Biochemist: The target is a YHS domain-containing protein from Hyphomonas sp., possibly just one domain of it, and the binder is a 67-residue minibinder.

Target: MNLRPLSLAVIAAMLASGTAAAGEQFTDKNGIANFGYDVVAYHTTFQPTEGTSQFSASFNEATFWFASAENRDLFLSDPVAFAPAYDGHCAFALTSHKKLLVDPEAFSIVSPETGHQVDPSTYVPGEGVLYLNYDPGVNQKFNKDLKANIAKADFAWIDCLETRPAAVPKKRFNDLFSGGRPKSCPAG

Starting binder: MKEYKKKVIKLMRKFSEKHLKKYYPDLYEILEKIIDKLESDPNDEDFDKFDDENPDFVENLIWVDEQ

Predicted complex (target, then binder):
Amino acid sequence: MNLRPLSLAVIAAMLASGTAAAGEQFTDKNGIANFGYDVVAYHTTFQPTEGTSQFSASFNEATFWFASAENRDLFLSDPVAFAPAYDGHCAFALTSHKKLLVDPEAFSIVSPETGHQVDPSTYVPGEGVLYLNYDPGVNQKFNKDLKANIAKADFAWIDCLETRPAAVPKKRFNDLFSGGRPKSCPAG
Amino acid sequence: MKEYKKKVIKLMRKFSEKHLKKYYPDLYEILEKIIDKLESDPNDEDFDKFDDENPDFVENLIWVDEQ
């Protein structure tokens, strides 16, 4: 939905509030998060897995698809634990203040306690943070210094949410990087 | 053909193939036709206009490639 051009001061005040951060979740034009990939499956099998519309849930103003009712129900028990960091945007790109789409197969799950990738053999689903990246090469770069990259991305994400401008009209080709929705985070 | 134009065209096709083809096939088809038109322009006039009008898109193409 595009806002009509009205008083810039009123629109800016409404959108400058940190309480309006909801709805930043990366989705397609139909509101489906993460290209329809099951966000729980990363945690349980470490295999990127396509979901189906038969098993779905609403969260963060988006629709999430799951590969099974079991995965959907697990997600619903604690959606924040299973949803990807940064509302499903590229983690490494945030270190340069860029809000870019991802390859749903380029992922890492990192322990917030150790700052390292989790060990699949001992991992408890939902205890690590799911990070997504633009492609496998960018994911490798992200993994080279996880603590520093996460700290930079976390800061950039908070900075983006707190300082984002009023809603910006859809930009033609650049919107391809952001899933076709206007983005508030400035390019780096 | 300019070396810069060749680079940007290559990056656009890489982006289209990697991120649009599987998940957004209709958009992939449209973008590929646009790329073909930009690439085939003998005077580079359409490409120069595209480059001038879409600096953020081109910047992001280059950024992701440099990683």

What is the site like?

Structural biologist: The target offers aromatic and aliphatic side chains, including F92, L100, Y134, F173, L176 and F177, with charged groups such as K98 and E105 among them. All structures and outcomes here are computed rather than measured, with binding judged by a model's score for the interface.

Biochemist: Each trial mutates the running best binder. What comes of the first, F15→R in helix 1 with N54→L in a loop?

Structural biologist: It is predicted to bind far more weakly and cannot be placed reliably. Binder F15 normally nestles against target Y134, L176 and F177, while N54 meets F173. Burying arginine's charge in that greasy patch is probably costly, though either mutation could contribute.

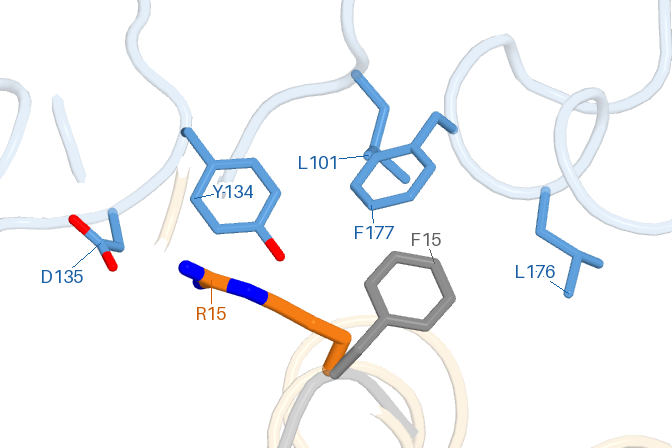
F15→R, overlaid on the earlier pose near target Y134, L176 and F177, with the old side chain gray, the new one orange and target residues blue. Throughout, dashed lines are the polar contacts of just the one model drawn; the text goes by what most predictions agree on, which may be fewer bonds.

Biochemist: What about Y24→K in a loop and F57→M in helix 4?

Structural biologist: The modelled interaction gets much weaker, with no dependable pose. The pair removes binder Y24's ring from target D28 and F35, and F57's from F173, N174, L176 and F177. Flexible chains may replace those flat surfaces poorly, but I can't apportion the loss.

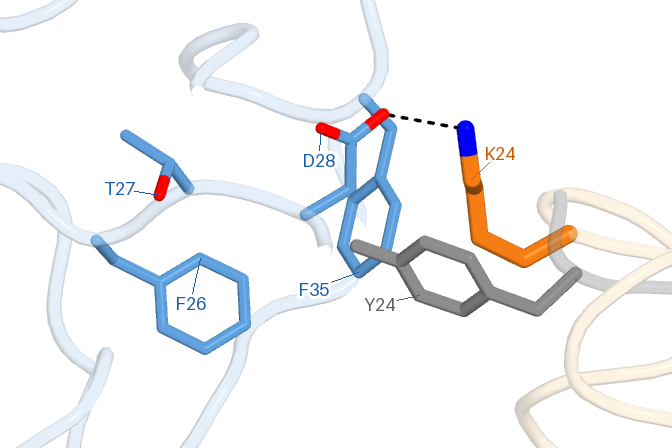
Y24→K beside target D28 and F35.

Biochemist: And Y23→F with Q67→P, in a loop and at the C-terminus?

Structural biologist: That variant is far inferior by the score, and its placement is uncertain. Phenylalanine lacks the hydroxyl with which binder Y23 probably hydrogen-bonds to target Y37. Proline restricts the backbone where Q67 bonds to target K141. Either could matter.

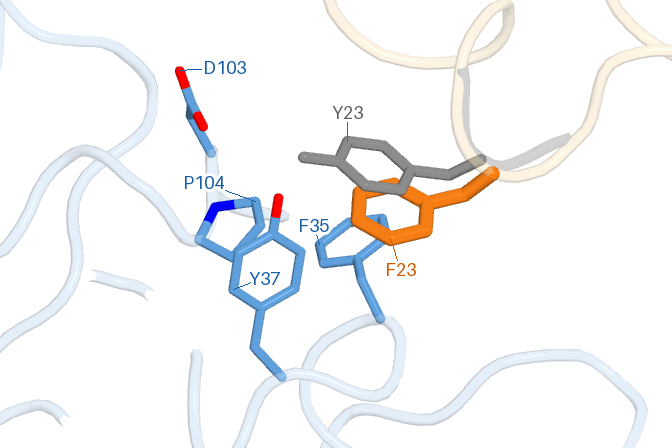
Y23→F, overlaid on the earlier pose near target F35, Y37 and P104.

Biochemist: Next come L27→E and I34→Y, both in helix 2.

Structural biologist: The pair is predicted to bind more tightly and becomes the running best. Binder L27 only grazed target L176, whereas E27 rests against it, presumably using its methylene groups. Y34 keeps isoleucine's contact with target F173 but offers an aromatic ring. Neither mutation can claim the gain alone.

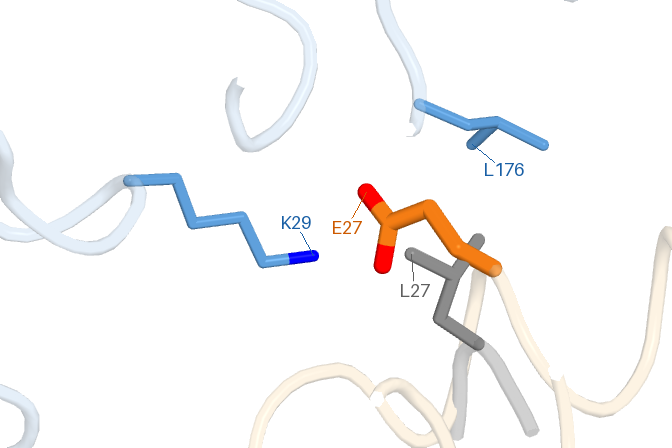
L27→E near target K29 and L176.

Biochemist: How does N60→M in helix 4 fare by itself?

Structural biologist: The modelled interaction gets weaker. Binder N60 hydrogen-bonds to target K98 and fits against L100 and F177; methionine retains only L100. The binder also moves, separating its F15 from target L176 and its L61 from F177. The small amide seems to help seat the helix.

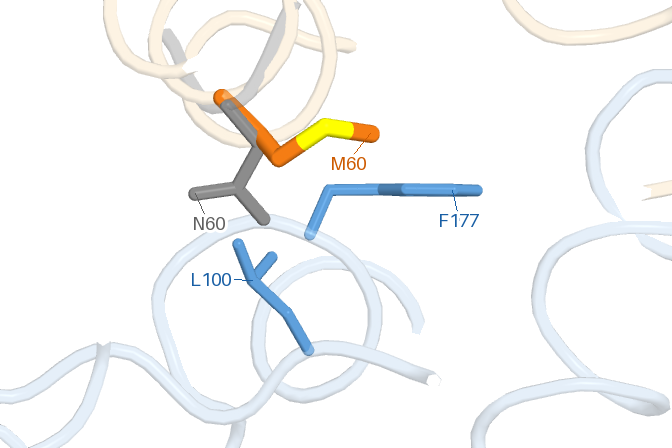
N60→M near target L100 and F177, with the old binder overlaid on the new pose.

Biochemist: Suppose N60→I is paired with H19→Y in helix 1?

Structural biologist: By the score, that is far inferior. Binder Y19 preserves the hydrogen bond to target Y134's backbone but trades D103 for L101 and V102. I60 holds only L100, and the binder shifts, losing the same F15 and L61 contacts. That echo of methionine suggests position 60 is partly responsible.

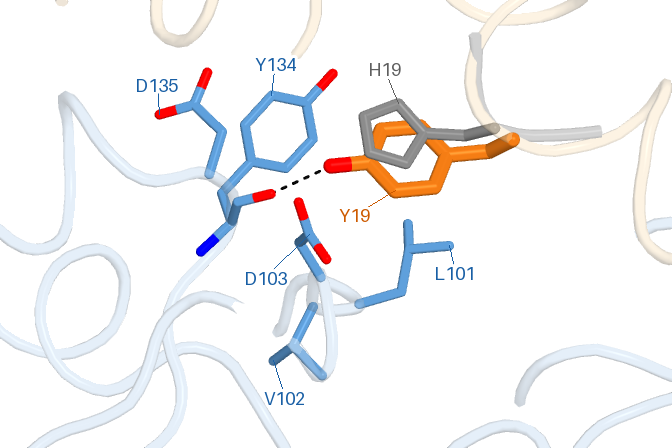
H19→Y near target L101, V102, D103 and Y134, with the old binder overlaid on the new pose.

Biochemist: What happens with W63→M in helix 4 and Q67→D?

Structural biologist: Predicted binding is much weaker. Binder W63 spans target F92, A93, S96, K98 and L100, hydrogen-bonding to S96. Methionine, narrower and without the ring NH, loses F92 and S96. D67 gives up F92, V138 and the bond to K141, and the binder settles differently.

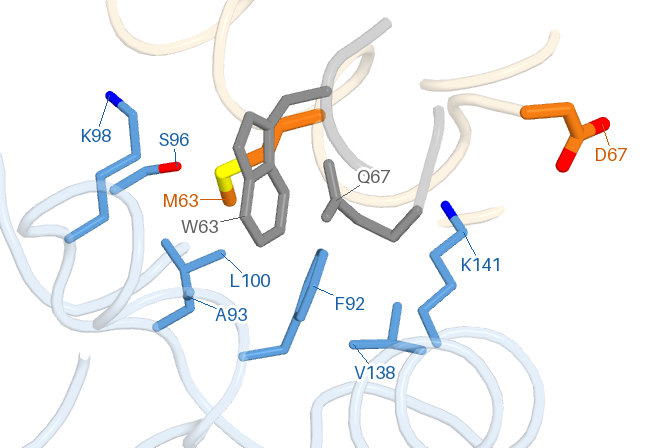
W63→M and Q67→D with target F92, A93, S96, K98, L100, V138 and K141.

Biochemist: And F15→M together with N60→H?

Structural biologist: This one is inferior by the score. Of F15's target partners, L101, L176 and F177, methionine keeps only F177. H60 touches K98 and L100 but lacks asparagine's hydrogen bond, and the binder moves, taking its L61 off F177. Both mutations appear to loosen the hydrophobic fit.

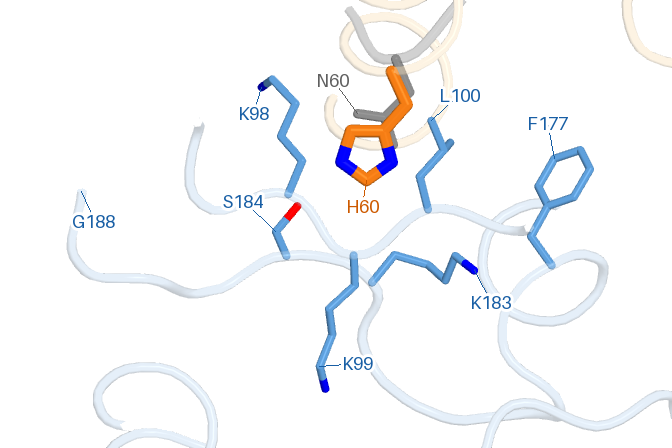
N60→H near target K98, L100 and F177.

Biochemist: What does K18→Q do in helix 1?

Structural biologist: The modelled interaction gets stronger, so it joins the running best. Binder K18 lay against target D135, while the neutral glutamine only brushes Y134 and D135. The contacts don't explain this gain.

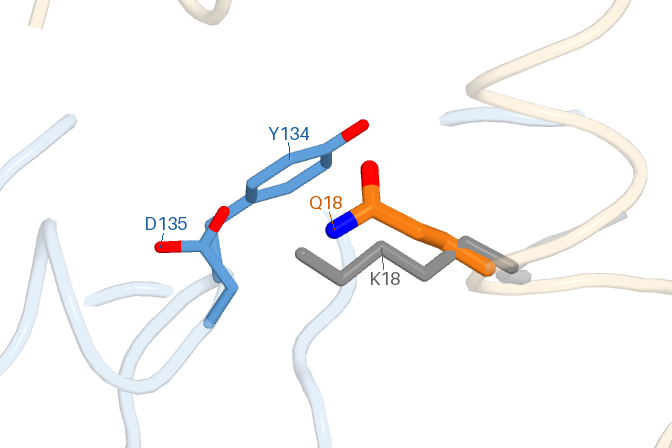
K18→Q beside target Y134 and D135.

Biochemist: Then E59→G, in helix 4?

Structural biologist: Predicted binding is about the same, and the running best stands. Binder E59 forms a salt bridge with target K98, which glycine hardly reaches. That bridge seems dispensable, perhaps because water competes for both charges.

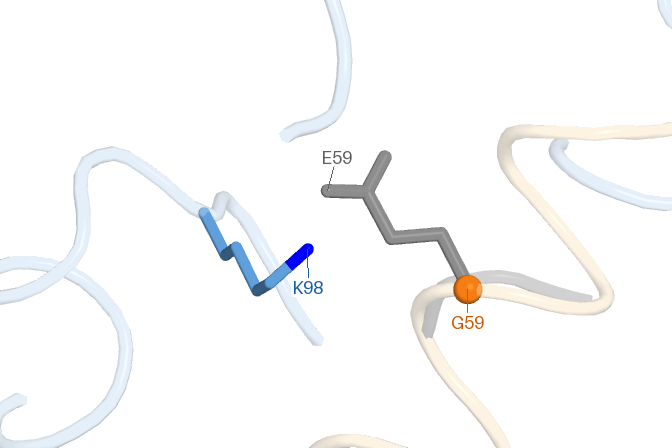
E59→G beside target K98.

Biochemist: How about H19→K with Y34→I, restoring the original isoleucine?

Structural biologist: The score is essentially level, so neither is kept. Binder K19 still meets target L101 and bonds to Y134's backbone, though histidine's other bond to Y134 goes. I34 still touches F173. Elsewhere, binder F15 leaves L101 and Y23 leaves Y37. Both mutated positions seem tolerant, unless their effects cancel.

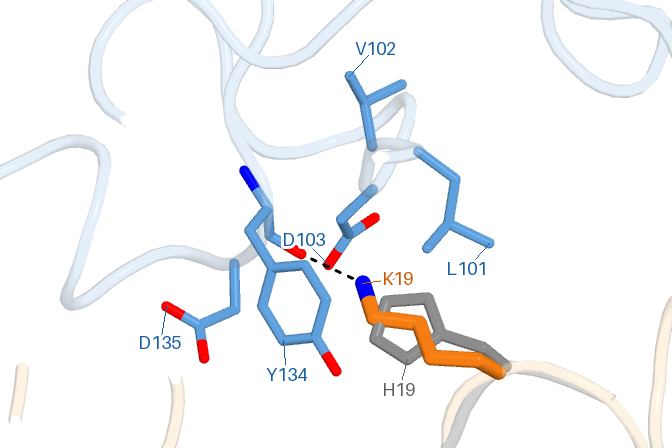
H19→K near target L101 and Y134, with the old binder overlaid on the new pose.

Biochemist: What of L20→W in helix 1 and W63→S?

Structural biologist: They leave the variant far inferior by the score, without a trustworthy pose. Serine cannot cover W63's broad footprint from target F92 to L100. Binder L20 only skims target L176, and tryptophan there might crowd the interface or the binder's own core.

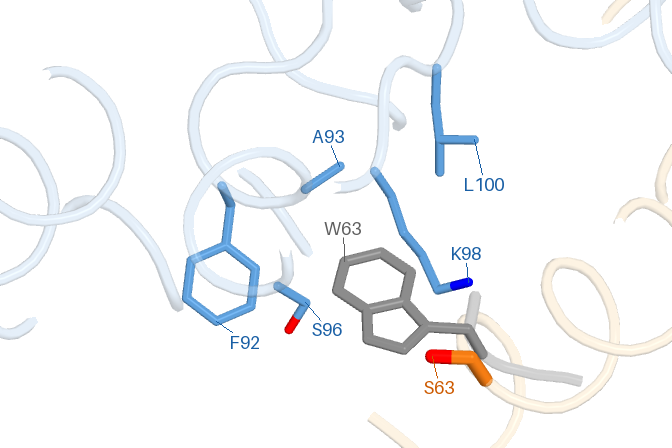
W63→S, overlaid on the earlier pose near target F92, A93, S96, K98 and L100.

Biochemist: And E27→H with L61→V in helix 4?

Structural biologist: The modelled interaction becomes much weaker. Binder H27 leaves target L176 and scarcely meets K29, while the shorter V61 no longer reaches F177. Binder Y23 and W63 also lose hydrogen bonds. Uncovering those neighbouring hydrophobic residues plausibly outweighs a salt bridge gained between binder K22 and target E105.

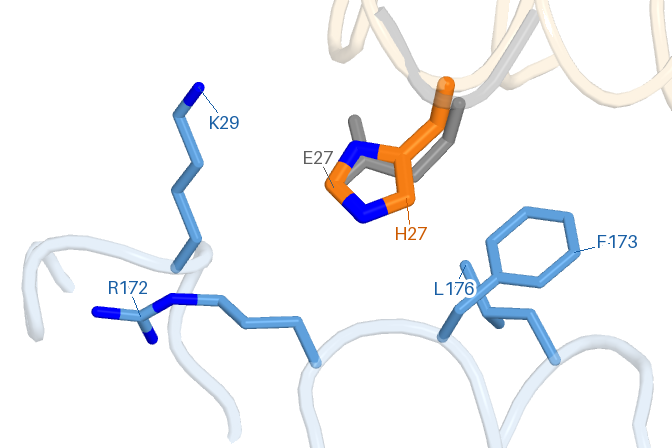
E27→H near target K29 and L176.

Biochemist: Back at position 59, what does E59→F give?

Structural biologist: It is predicted to bind more weakly. Phenylalanine loses the bridge to target K98 and finds no lasting partner. Binder W63's bond to S96 goes too, although D56 gains a bridge to target K171. Since glycine was tolerated, I suspect the bulky ring more than the missing charge.

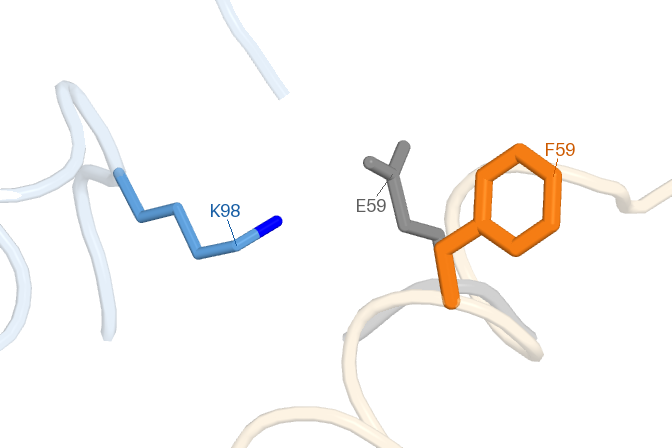
E59→F beside target K98.

Biochemist: Now the loop mutations Y24→A and N54→Y.

Structural biologist: The variant is superior by the score and takes over as the running best. Binder Y54 replaces a hydrogen bond to target F173's backbone with packing against K171 and F173. A24 abandons D28 and F35, so that ring is evidently not essential here. Nearby, binder K22 engages Y37 and E105, and Y23 switches its hydrogen bond from Y37 to D103; W63 loses its bond to S96. The new ring or the rearranged loop could be responsible.

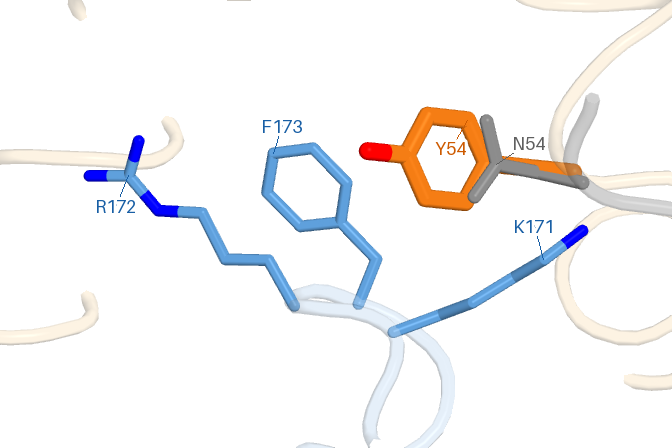
N54→Y beside target K171, R172 and F173.

Biochemist: What follows from E59→Y with N60→L?

Structural biologist: The modelled interaction weakens. Both new side chains touch target K98, but the salt bridge and hydrogen bond are gone, as is position 60's hold on L100 and F177. The binder repositions, pulling its L20 and E27 off L176 and Y34 off F173. Greasier side chains seem a poor exchange beside this lysine.

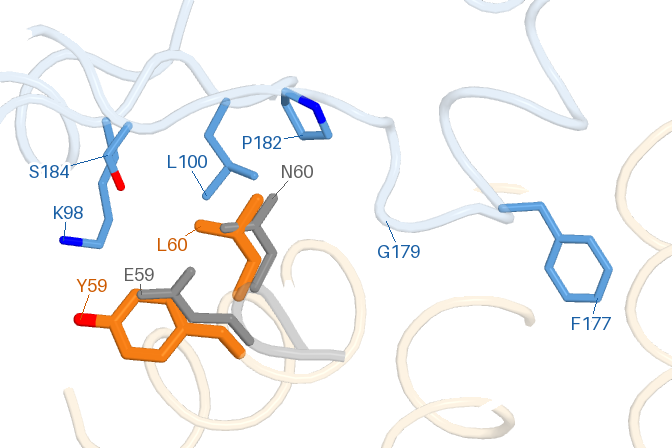
E59→Y and N60→L near target K98, L100 and F177.

Biochemist: And E59→D with Q67→D?

Structural biologist: Predicted binding hardly changes, and the running best stays. Binder D59 preserves the bridge to target K98. D67 loses V138 and the bond to K141, but binder E66 picks up a backbone bond to that lysine. This tolerance suggests W63→M was the main problem when it accompanied Q67→D.

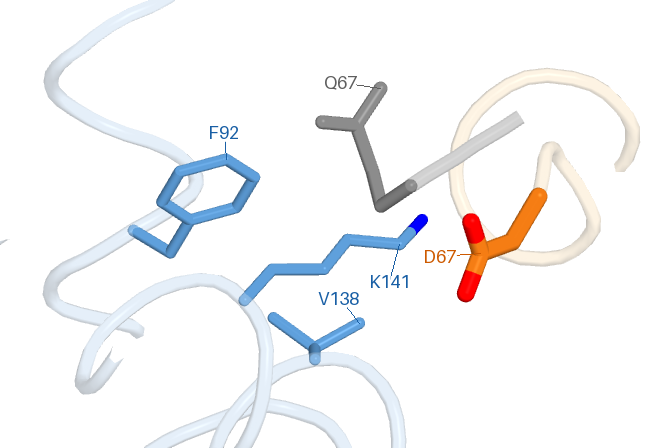
Q67→D near target F92, V138 and K141.

Biochemist: What about E53→Q in helix 3 with F57→E?

Structural biologist: It is about equal by the score and isn't carried forward. Binder Q53 loses the backbone bond to target K171, and E57 leaves F173 and F177 for A12 and L15, near the target's N-terminus. Binder F15 also deserts Y134, L176 and F177. This is a different binding arrangement, so it doesn't show that the original patch accepts a charge.

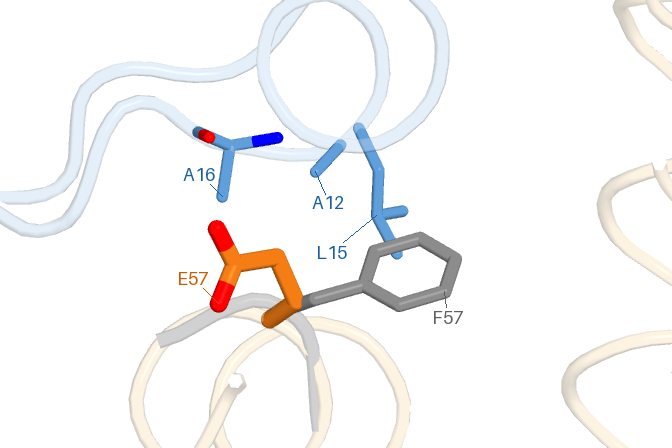
F57→E near target A12, L15 and A16, with the old binder overlaid on the new pose.

Biochemist: Which design comes out best overall?

Structural biologist: The one carrying K18→Q, Y24→A, L27→E, I34→Y and N54→Y. It is predicted to bind far more tightly than the start, with a confidently modelled interface.

Final binder: MKEYKKKVIKLMRKFSEQHLKKYAPDEYEILEKYIDKLESDPNDEDFDKFDDEYPDFVENLIWVDEQ

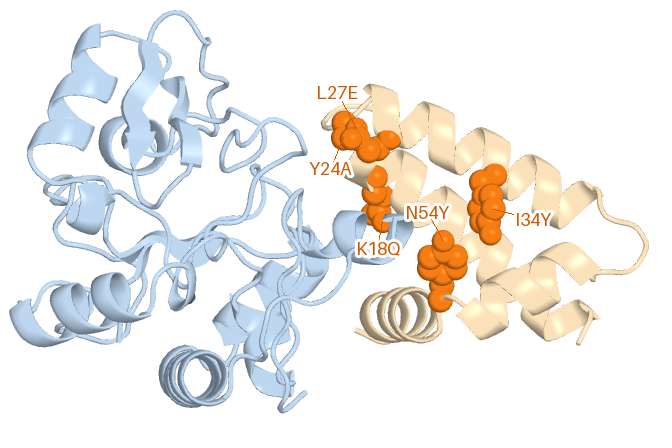
The final complex, with the target pale blue, the binder pale orange and side chains that differ from the start as orange spheres.

Biochemist: So what does this target want from a binder?

Structural biologist: The predictions favor hydrophobic cover for target F173, L176 and F177, supplied by binder F15, F57 and L61, with L31, Y34 and Y54 around F173 and E27 against L176. They also favor a broad tryptophan at binder 63, spanning target F92 to L100, and a small polar asparagine at 60, bonding to K98. At the edges, binder H19 bonds to target Y134's backbone, while K22 and Y23 make polar contacts with Y37, E105 and D103. Much of this rests on paired mutations, so individual contributions remain uncertain.

Glutamine is favored over lysine at binder 18, and positions 19, 24, 34, 59 and 67 allow some latitude. The predictions argue against a charge at 15, smaller side chains at 61 or 63, aromatic rings at 59, and bulkier or greasier replacements for N60.